The starting design is a nanobody modelled against 6-O-methylguanine-DNA methyltransferase from the yeast family Debaryomycetaceae.

Target: MRLTDESKAFHFGVYSIVFQIPYGKVTSYGHIAYLLNKPQNSRQVGSSLKHCSFIISQLNENLDPSNSDWLNVNELPWWRVVSSSGKISPREANGQYIQRDKLLQENVAVSEGHMVDMDEYGWFPEDINY

Starting nanobody: QVQLVETGGGLVQAGGSLRLSCAASGRTASRYPIAWFRQAPGTEREFVALILRTSFALYADSVKGRFVISRDNDKNMAYLQMNSLKSEDTAIYYCGAARRFSVDTSGALSVVAYWGQGTQVTVSS

The two are predicted to dock like this:
Amino acid sequence: MRLTDESKAFHFGVYSIVFQIPYGKVTSYGHIAYLLNKPQNSRQVGSSLKHCSFIISQLNENLDPSNSDWLNVNELPWWRVVSSSGKISPREANGQYIQRDKLLQENVAVSEGHMVDMDEYGWFPEDINY
Amino acid sequence: QVQLVETGGGLVQAGGSLRLSCAASGRTASRYPIAWFRQAPGTEREFVALILRTSFALYADSVKGRFVISRDNDKNMAYLQMNSLKSEDTAIYYCGAARRFSVDTSGALSVVAYWGQGTQVTVSS
Repeated sequence: MRLTDESKAFHFGVYSIVFQIPYGKVTSYGHIAYLLNKPQNSRQVGSSLKHCSFIISQLNENLDPSNSDWLNVNELPWWRVVSSSGKISPREANGQYIQRDKLLQENVAVSEGHMVDMDEYGWFPEDINY
Repeated sequence: QVQLVETGGGLVQAGGSLRLSCAASGRTASRYPIAWFRQAPGTEREFVALILRTSFALYADSVKGRFVISRDNDKNMAYLQMNSLKSEDTAIYYCGAARRFSVDTSGALSVVAYWGQGTQVTVSS
């Protein structure tokens, strides 16, 4: 799948924000979309994270790891993104439990219903550095 | 809190080149995307180009392939290299510091927090 310049900018923006989510905190797909000035595009944020291995390989094309634009997919804290209600997204094969386990390792409580308390663990900045 | 000053405008013949500079006070420009806009008489400000702190760049279709945006975070400078200039490039060019990254170029104006005073570029035929 080929990425347009605007699509590349969107995905790069998503990953840049996700890398800045503090350890032990979560944010929502909708808030990421808001920070990118695309508040109606929370589903596209989800798709960006679902396909991050492929998309980051495209963004990194012709870059070496020393380049400041290079993104390390292995360090991307994708598990820190949940719905606005705190619900962890359903994922194929045990993916919901993988996200839960990663959050628990950061001392973020996840209920039996796969919910995170957004009042306690939410991170919702108005501005971030890019 | 952020002050931006554009320089490098002037009169240039069509087909020529010009390099605009945007100087920011302190290290604030390194925190924010820097964007160039332009405005001809009787029109709204039009997005030209944007560059992130990391050098990732986005361009308006009308300038793609002709203009190159760059930045030097150590010097708190951003630059717009304008090549193959056309009469329709005649405008006041403004640099701006954006409070967040706007992926949608049509919405980029609304996220600019600080503006320079502008520099005139005039392209003669």

Residues are numbered sequentially along each chain, not by an antibody scheme. All structures are computed, and every effect comes from comparing predicted interfaces, with nothing measured.

The binder's CDR2 lies against the target helix carrying A9 and F12 and reaches target D69. CDR3 spans that helix and target Y34 to K38. All three CDRs meet the target's tail, E126 to Y130. Each candidate adds binder mutations to the parent sequence, the best design so far.

## Position 110

True or false: S110→T and the parent sequence are predicted to bind about equally? False; the candidate does worse. Binder S110 in CDR3 only grazes target N37, and with threonine no reliable pose emerges. The added methyl might crowd the loop, but so faint a contact explains little.

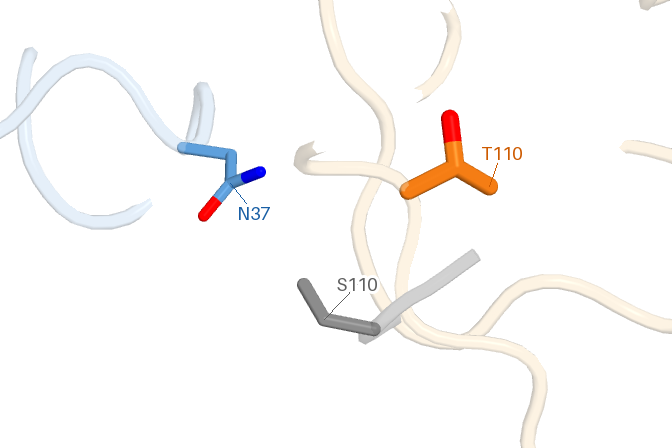
S110→T overlaid on the parent's pose near target N37, with the old side chain gray, the new one orange and target residues blue. Throughout, dashed lines are the polar contacts of just the one model drawn; the description keeps to bonds found in a majority of the models.

## Positions 102, 104 and 107

Could S102→A/D104→G/G107→Q cost the binder some of its predicted grip? Yes, the grip loosens. In the parent's CDR3, S102 and the G107 backbone hydrogen-bond to target N37, while D104 brushes target K38. The candidate cannot be placed with confidence. Losing a hydroxyl and moving a glycine could both unsettle the loop, but no single mutation can be blamed.

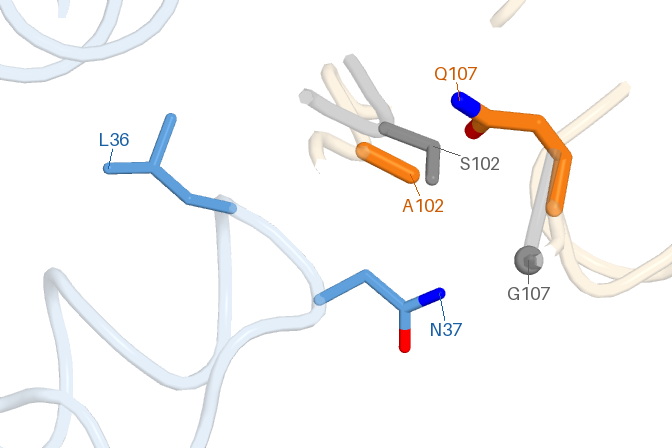
S102→A and G107→Q beside target L36 and N37.

## Positions 31, 56 and 107

Does predicted binding go up, down or stay flat after R31→E/F56→E/G107→D? Down, a long way. Acids replace three binder contacts: R31 with target N129, F56 with target K8, A9 and F12, and G107 with target N37. No dependable pose remains. Added negative charge may suit this acid-rich site poorly, though the three effects cannot be separated.

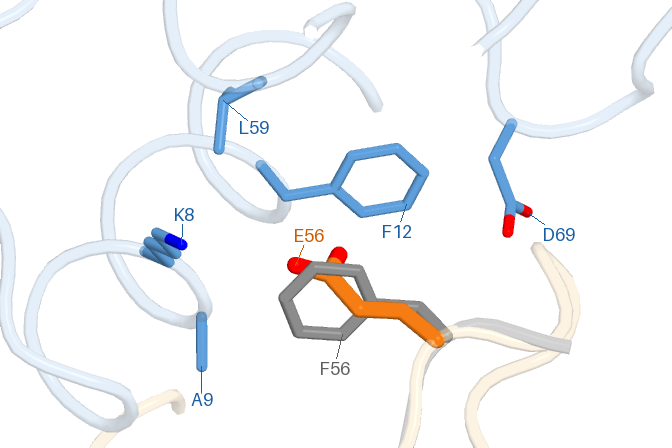
F56→E overlaid on the parent's pose among target K8, A9, F12, L59 and D69.

## Position 56

Before ordering F56→D, should we expect better or worse binding than the parent's? Much worse. The binder's CDR2 ring covers target K8, A9 and F12, and this one mutation leaves the pose uncertain. Aspartate probably fails because it puts a short, charged group against a largely nonpolar patch, with target D69 nearby.

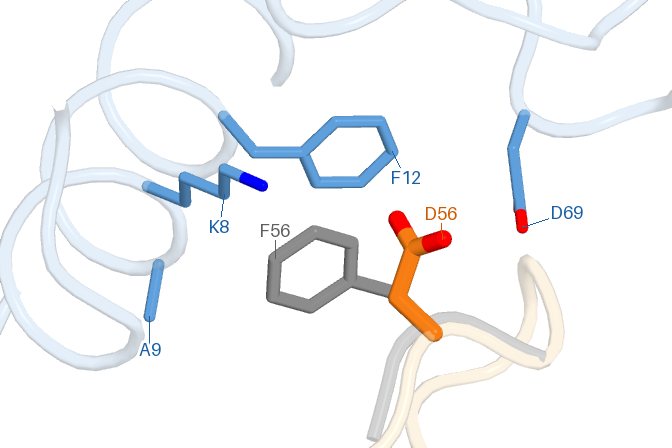
F56→D overlaid on the parent's pose near target K8, A9, F12 and D69.

## Position 53

Is R53→K positive, negative or null for predicted affinity? Null, most likely. In CDR2, lysine keeps arginine's packing and backbone-to-backbone hydrogen bond with target Y130. The side-chain bond to that residue's backbone disappears, so it seems to add little. The parent stays.

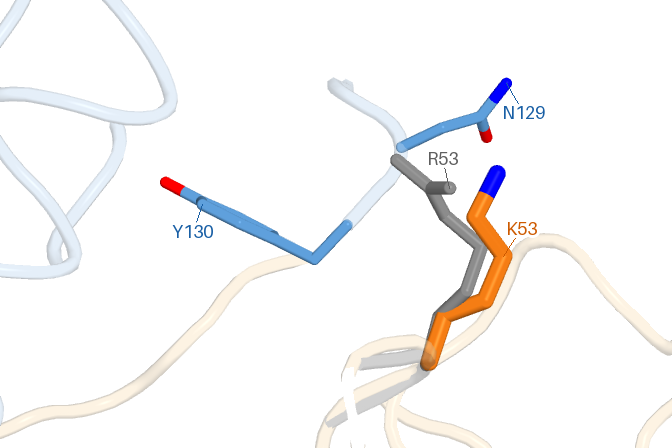
R53→K beside target N129 and Y130.

## Position 103

Can we order V103→A without expecting to lose binding? Yes, it should hold steady. Binder V103 in CDR3 rests on target A9, F10 and K38. Alanine keeps only F10, and binder F101 loses target L36, but a new backbone hydrogen bond from position 103 to target L36 may compensate. With no gain, valine stays.

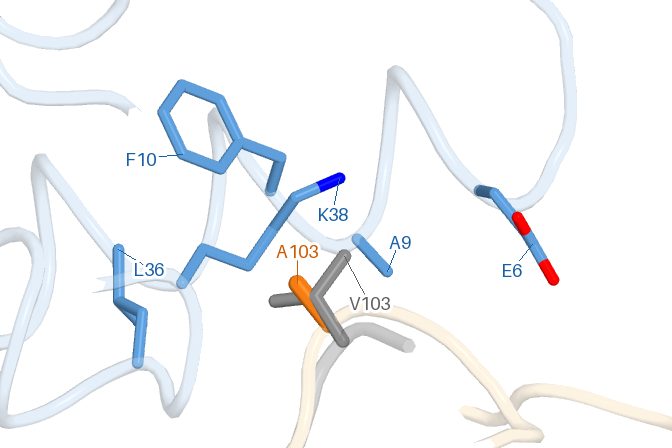
V103→A among target E6, A9, F10, L36 and K38.

## Position 55

Is it true that S55→G matches the parent sequence in predicted binding? No, it falls short. Binder S55 hydrogen-bonds to target D69, and with glycine the model finds no convincing placement. Removing the hydroxyl and making CDR2 more flexible could each contribute.

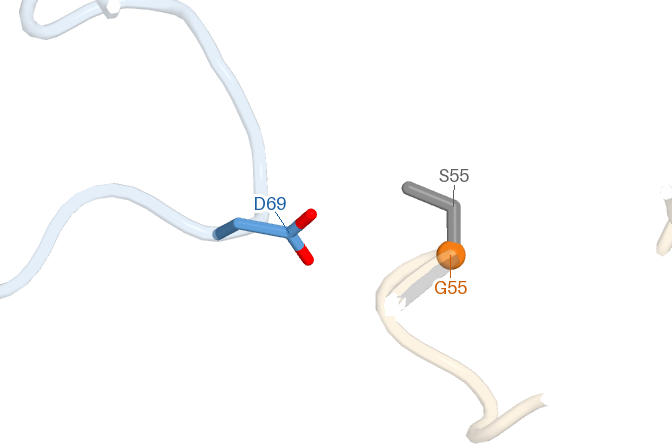
S55→G overlaid on the parent's pose beside target D69.

## Positions 98, 101 and 102

Could A98→P/F101→L/S102→L weaken the modelled grip? No, it tightens greatly, and this candidate becomes the parent sequence.

In CDR3, binder F101 lies on target A9, G13, L36 and Y130. Leucine keeps Y130, trades the others for I17 and I128, and adds a backbone hydrogen bond with target L35. Binder L102 still packs on target N37 without serine's hydrogen bond. Position 98 has no steady contact either way, though proline may stiffen the loop.

Elsewhere, CDR2 contacts shift, and the links from binder K64 to target D5 and binder G107 to target N37 vanish. A better nonpolar fit at 101 is plausible, but the credit belongs to the three mutations together.

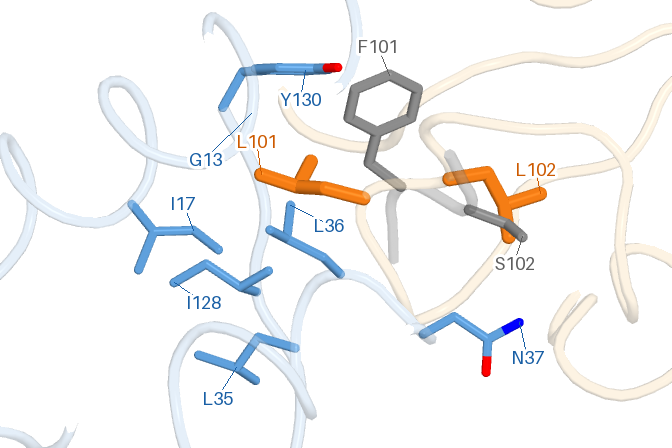
F101→L and S102→L among target G13, I17, L35, L36, N37, I128 and Y130.

## Position 100

Up, down or flat: where does R100→K take predicted binding? Flat. Lysine keeps this CDR3 position's packing on target Y34, L35 and N37, but drops arginine's hydrogen bonds to target Y34 and the E126 backbone. A long, flexible, positive side chain seems to be enough. Arginine is retained.

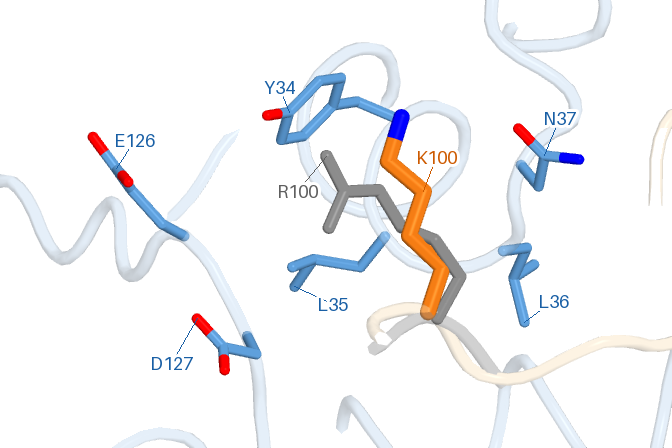
R100→K beside target Y34, L35, L36, N37, E126 and D127.

## Positions 28, 31 and 111

If we order T28→P/R31→L/V111→S, is it expected to bind better or worse than the parent? Far worse. Binder position 28 has no steady contact before or after. Leucine at 31 keeps the backbone-to-backbone bond with target Y130 but loses arginine's other contacts with N129 and Y130. Binder S111 gains a hydrogen bond to target N37, yet binder L101 loses target L35 and I128, and L102 loses N37. CDR3 appears unseated, though which mutation does it is unclear.

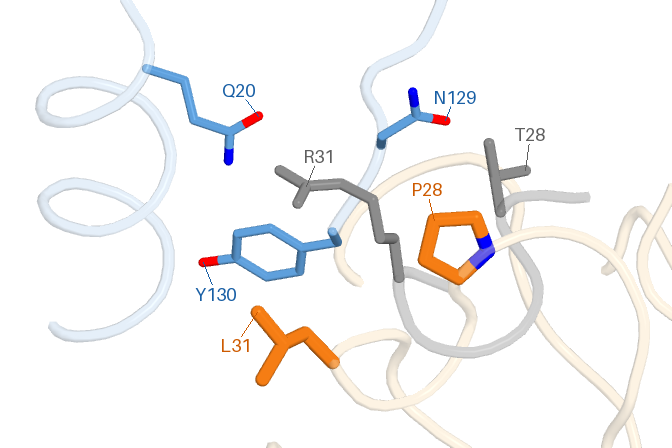
R31→L and T28→P with target Q20, N129 and Y130.

## Position 33

Would you rate P33→F positive, negative or null for modelled affinity? Negative, most likely. Both residues pack on target Y130 from CDR1, so the larger ring wins no new partner, while binder L102 loses target N37. Proline may help shape the loop, although the contacts do not establish that.

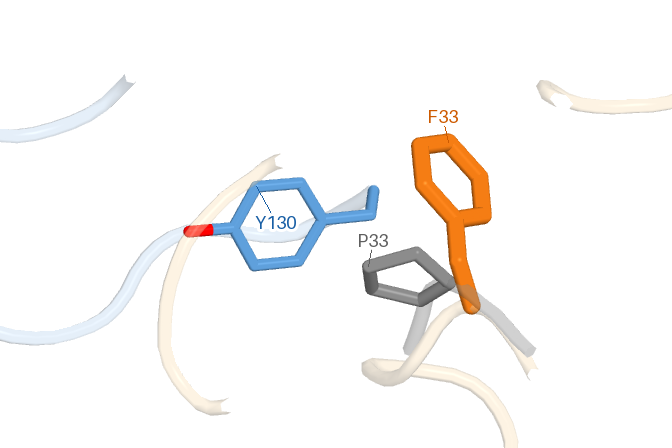
P33→F beside target Y130.

## Position 99

Is R99→L safe to order, as far as predicted binding goes? No, a large drop is likely. Binder R99 in CDR3 now forms a salt bridge with target D127 and a backbone hydrogen bond with target I128. Leucine merely skims D127, and binder L52 also loses target F12. The charge pairing probably helps hold the target's tail in place.

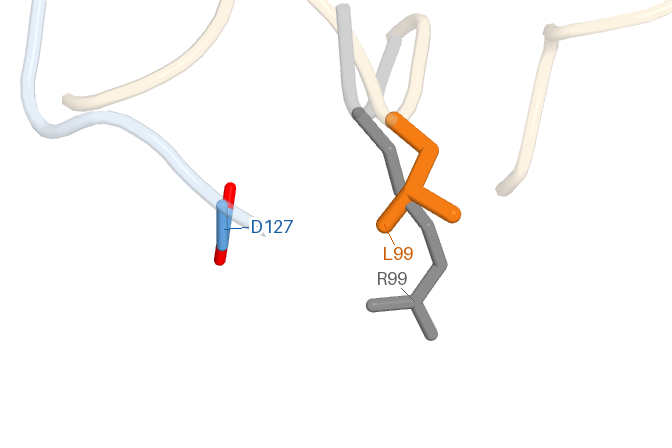
R99→L beside target D127.

## Position 53 again

True or false: R53→G leaves predicted binding about where the parent has it? False; binding improves greatly, and the mutation joins the parent sequence.

Binder R53 packs on target F12 and Y130 and bonds to the S68 backbone, whereas glycine scarcely reaches target F12 and D69. The tail then changes partners. Target Y130 loses contacts with binder R31, P33 and L101 and gains V2 and Y32, and binder Y32 also picks up target I128. A long side chain at 53 may hold the tail in a less favorable position, which would also explain why lysine changes little.

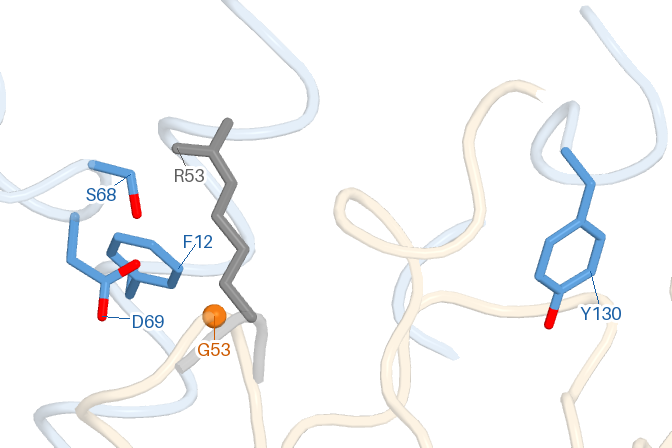
R53→G with target F12, S68, D69 and Y130.

## Position 100 again

Might R100→W cost some of the predicted grip? Yes, a great deal. Tryptophan keeps target Y34, L35 and the E126 backbone, but loses the hydrogen bond to Y34, the packing on N37 and the salt bridge arginine now makes with D127. The target's tail shifts too, with Y130 leaving binder V2 and A97 for A29. Since lysine is tolerated in an earlier parent, lost charge or rigid bulk is a likelier cause than the missing hydrogen bond.

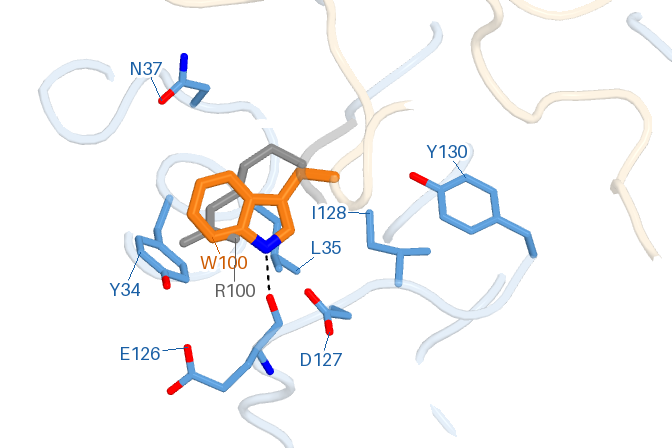
R100→W among target Y34, L35, N37, E126, D127, I128 and Y130.

## Position 56 again

Does F56→H send computed binding up, down or nowhere? Nowhere; it stays about level. Binder F56 now touches target K8, F12, L59 and D69, and histidine keeps only F12. Binder S55 also stops packing on target D69, and G107 loses its regained bond to target N37. Set against aspartate, this suggests that a mostly neutral ring on target F12 suffices. Phenylalanine stays.

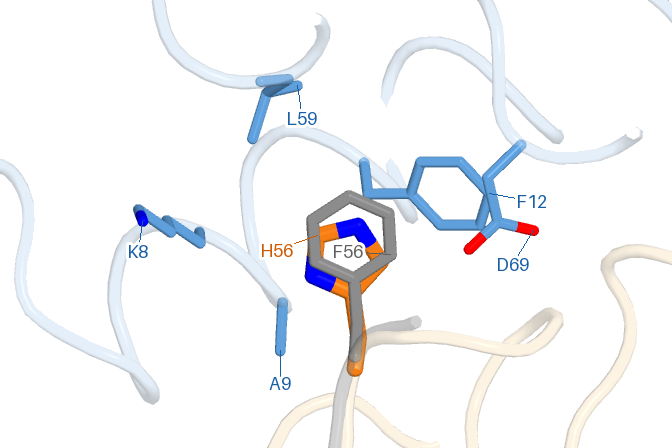
F56→H among target K8, A9, F12, L59 and D69.

## Positions 28, 33 and 103

Should an order of T28→A/P33→I/V103→M be expected to bind better or worse than the parent? Considerably worse. Binder M103 keeps valine's partners, target A9, F10, L36 and K38, while the already faint tail contacts at 28 and 33 dwindle. Binder L101 gains target Y130, but V2 loses it, and binder Y32 loses target I128 and N129. A disturbed tail may explain the drop, though no mutation is isolated.

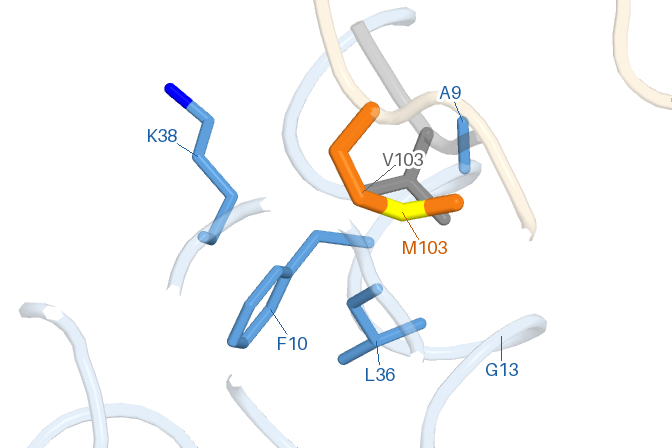
V103→M among target A9, F10, G13, L36 and K38.

## Position 114

For expected affinity, is Y114→P positive, negative or null? Probably null. Binder Y114, at the end of CDR3, hardly reaches target Y130, and proline makes no steady contact. Binder R31 gains a bond to the target W70 backbone, while F56 loses target D69, and G107 and V111 lose target N37. These exchanges seem minor or balanced, and the parent is kept.

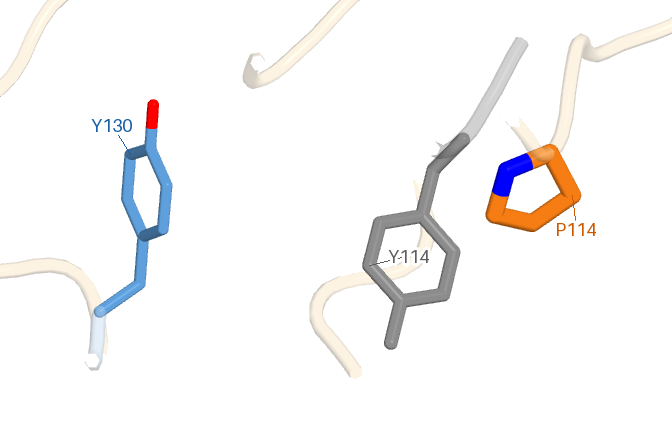
Y114→P near target Y130.

## Positions 54, 58 and 106

Can we order T54→F/L58→E/S106→N and expect binding to hold? No, it likely drops. Binder F54 keeps the backbone bond to target D69 but swaps threonine's side-chain bond for packing. Binder L58 lies on target D5, E6 and A9, whereas glutamate makes no steady contact, perhaps repelled by the two acids. Position 106 loses a faint touch on target N37. Binder P33 gains tail contacts as Y32 loses some, and the blame cannot be apportioned.

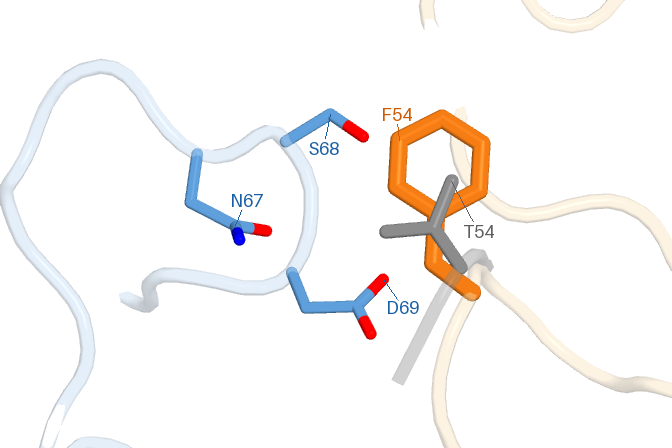
T54→F beside target N67, S68 and D69.

## What the predictions favor

The best design carries R53→G/A98→P/F101→L/S102→L. It has a confidently modelled interface and is predicted to bind far better than the start.

Final nanobody: QVQLVETGGGLVQAGGSLRLSCAASGRTASRYPIAWFRQAPGTEREFVALILGTSFALYADSVKGRFVISRDNDKNMAYLQMNSLKSEDTAIYYCGAPRRLLVDTSGALSVVAYWGQGTQVTVSS

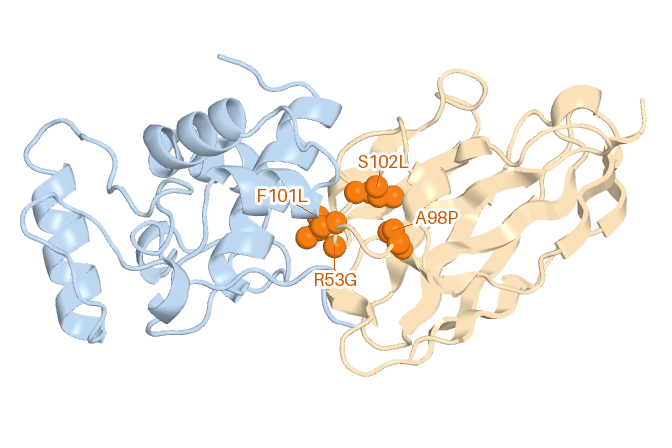
The whole final complex, with the target pale blue, the binder pale orange and side chains that differ from the start as orange spheres.

In CDR3, the predictions favor positive side chains facing the target's acidic tail: arginine at 99, and arginine or lysine at 100. Leucine at 101 fits against target I17, L36 and I128, though its benefit is seen only together with binder P98 and L102. Position 103 accepts valine or alanine against target F10.

In CDR2, they favor glycine at 53, which appears to let the target's tail settle on binder V2 and Y32. Position 56 suits a ring, phenylalanine or histidine, on target F12. Small hydroxyl side chains at 55 and, less certainly, 54 suit target D69, and leucine at 58 covers target D5, E6 and A9.

The predictions argue against acid at 56, leucine at 99, tryptophan at 100, glycine at 55, threonine at 110 and bulky replacements for P33. Above all, they favor a well-seated target tail and suitable charge pairing over simply adding bulk or hydrogen bonds.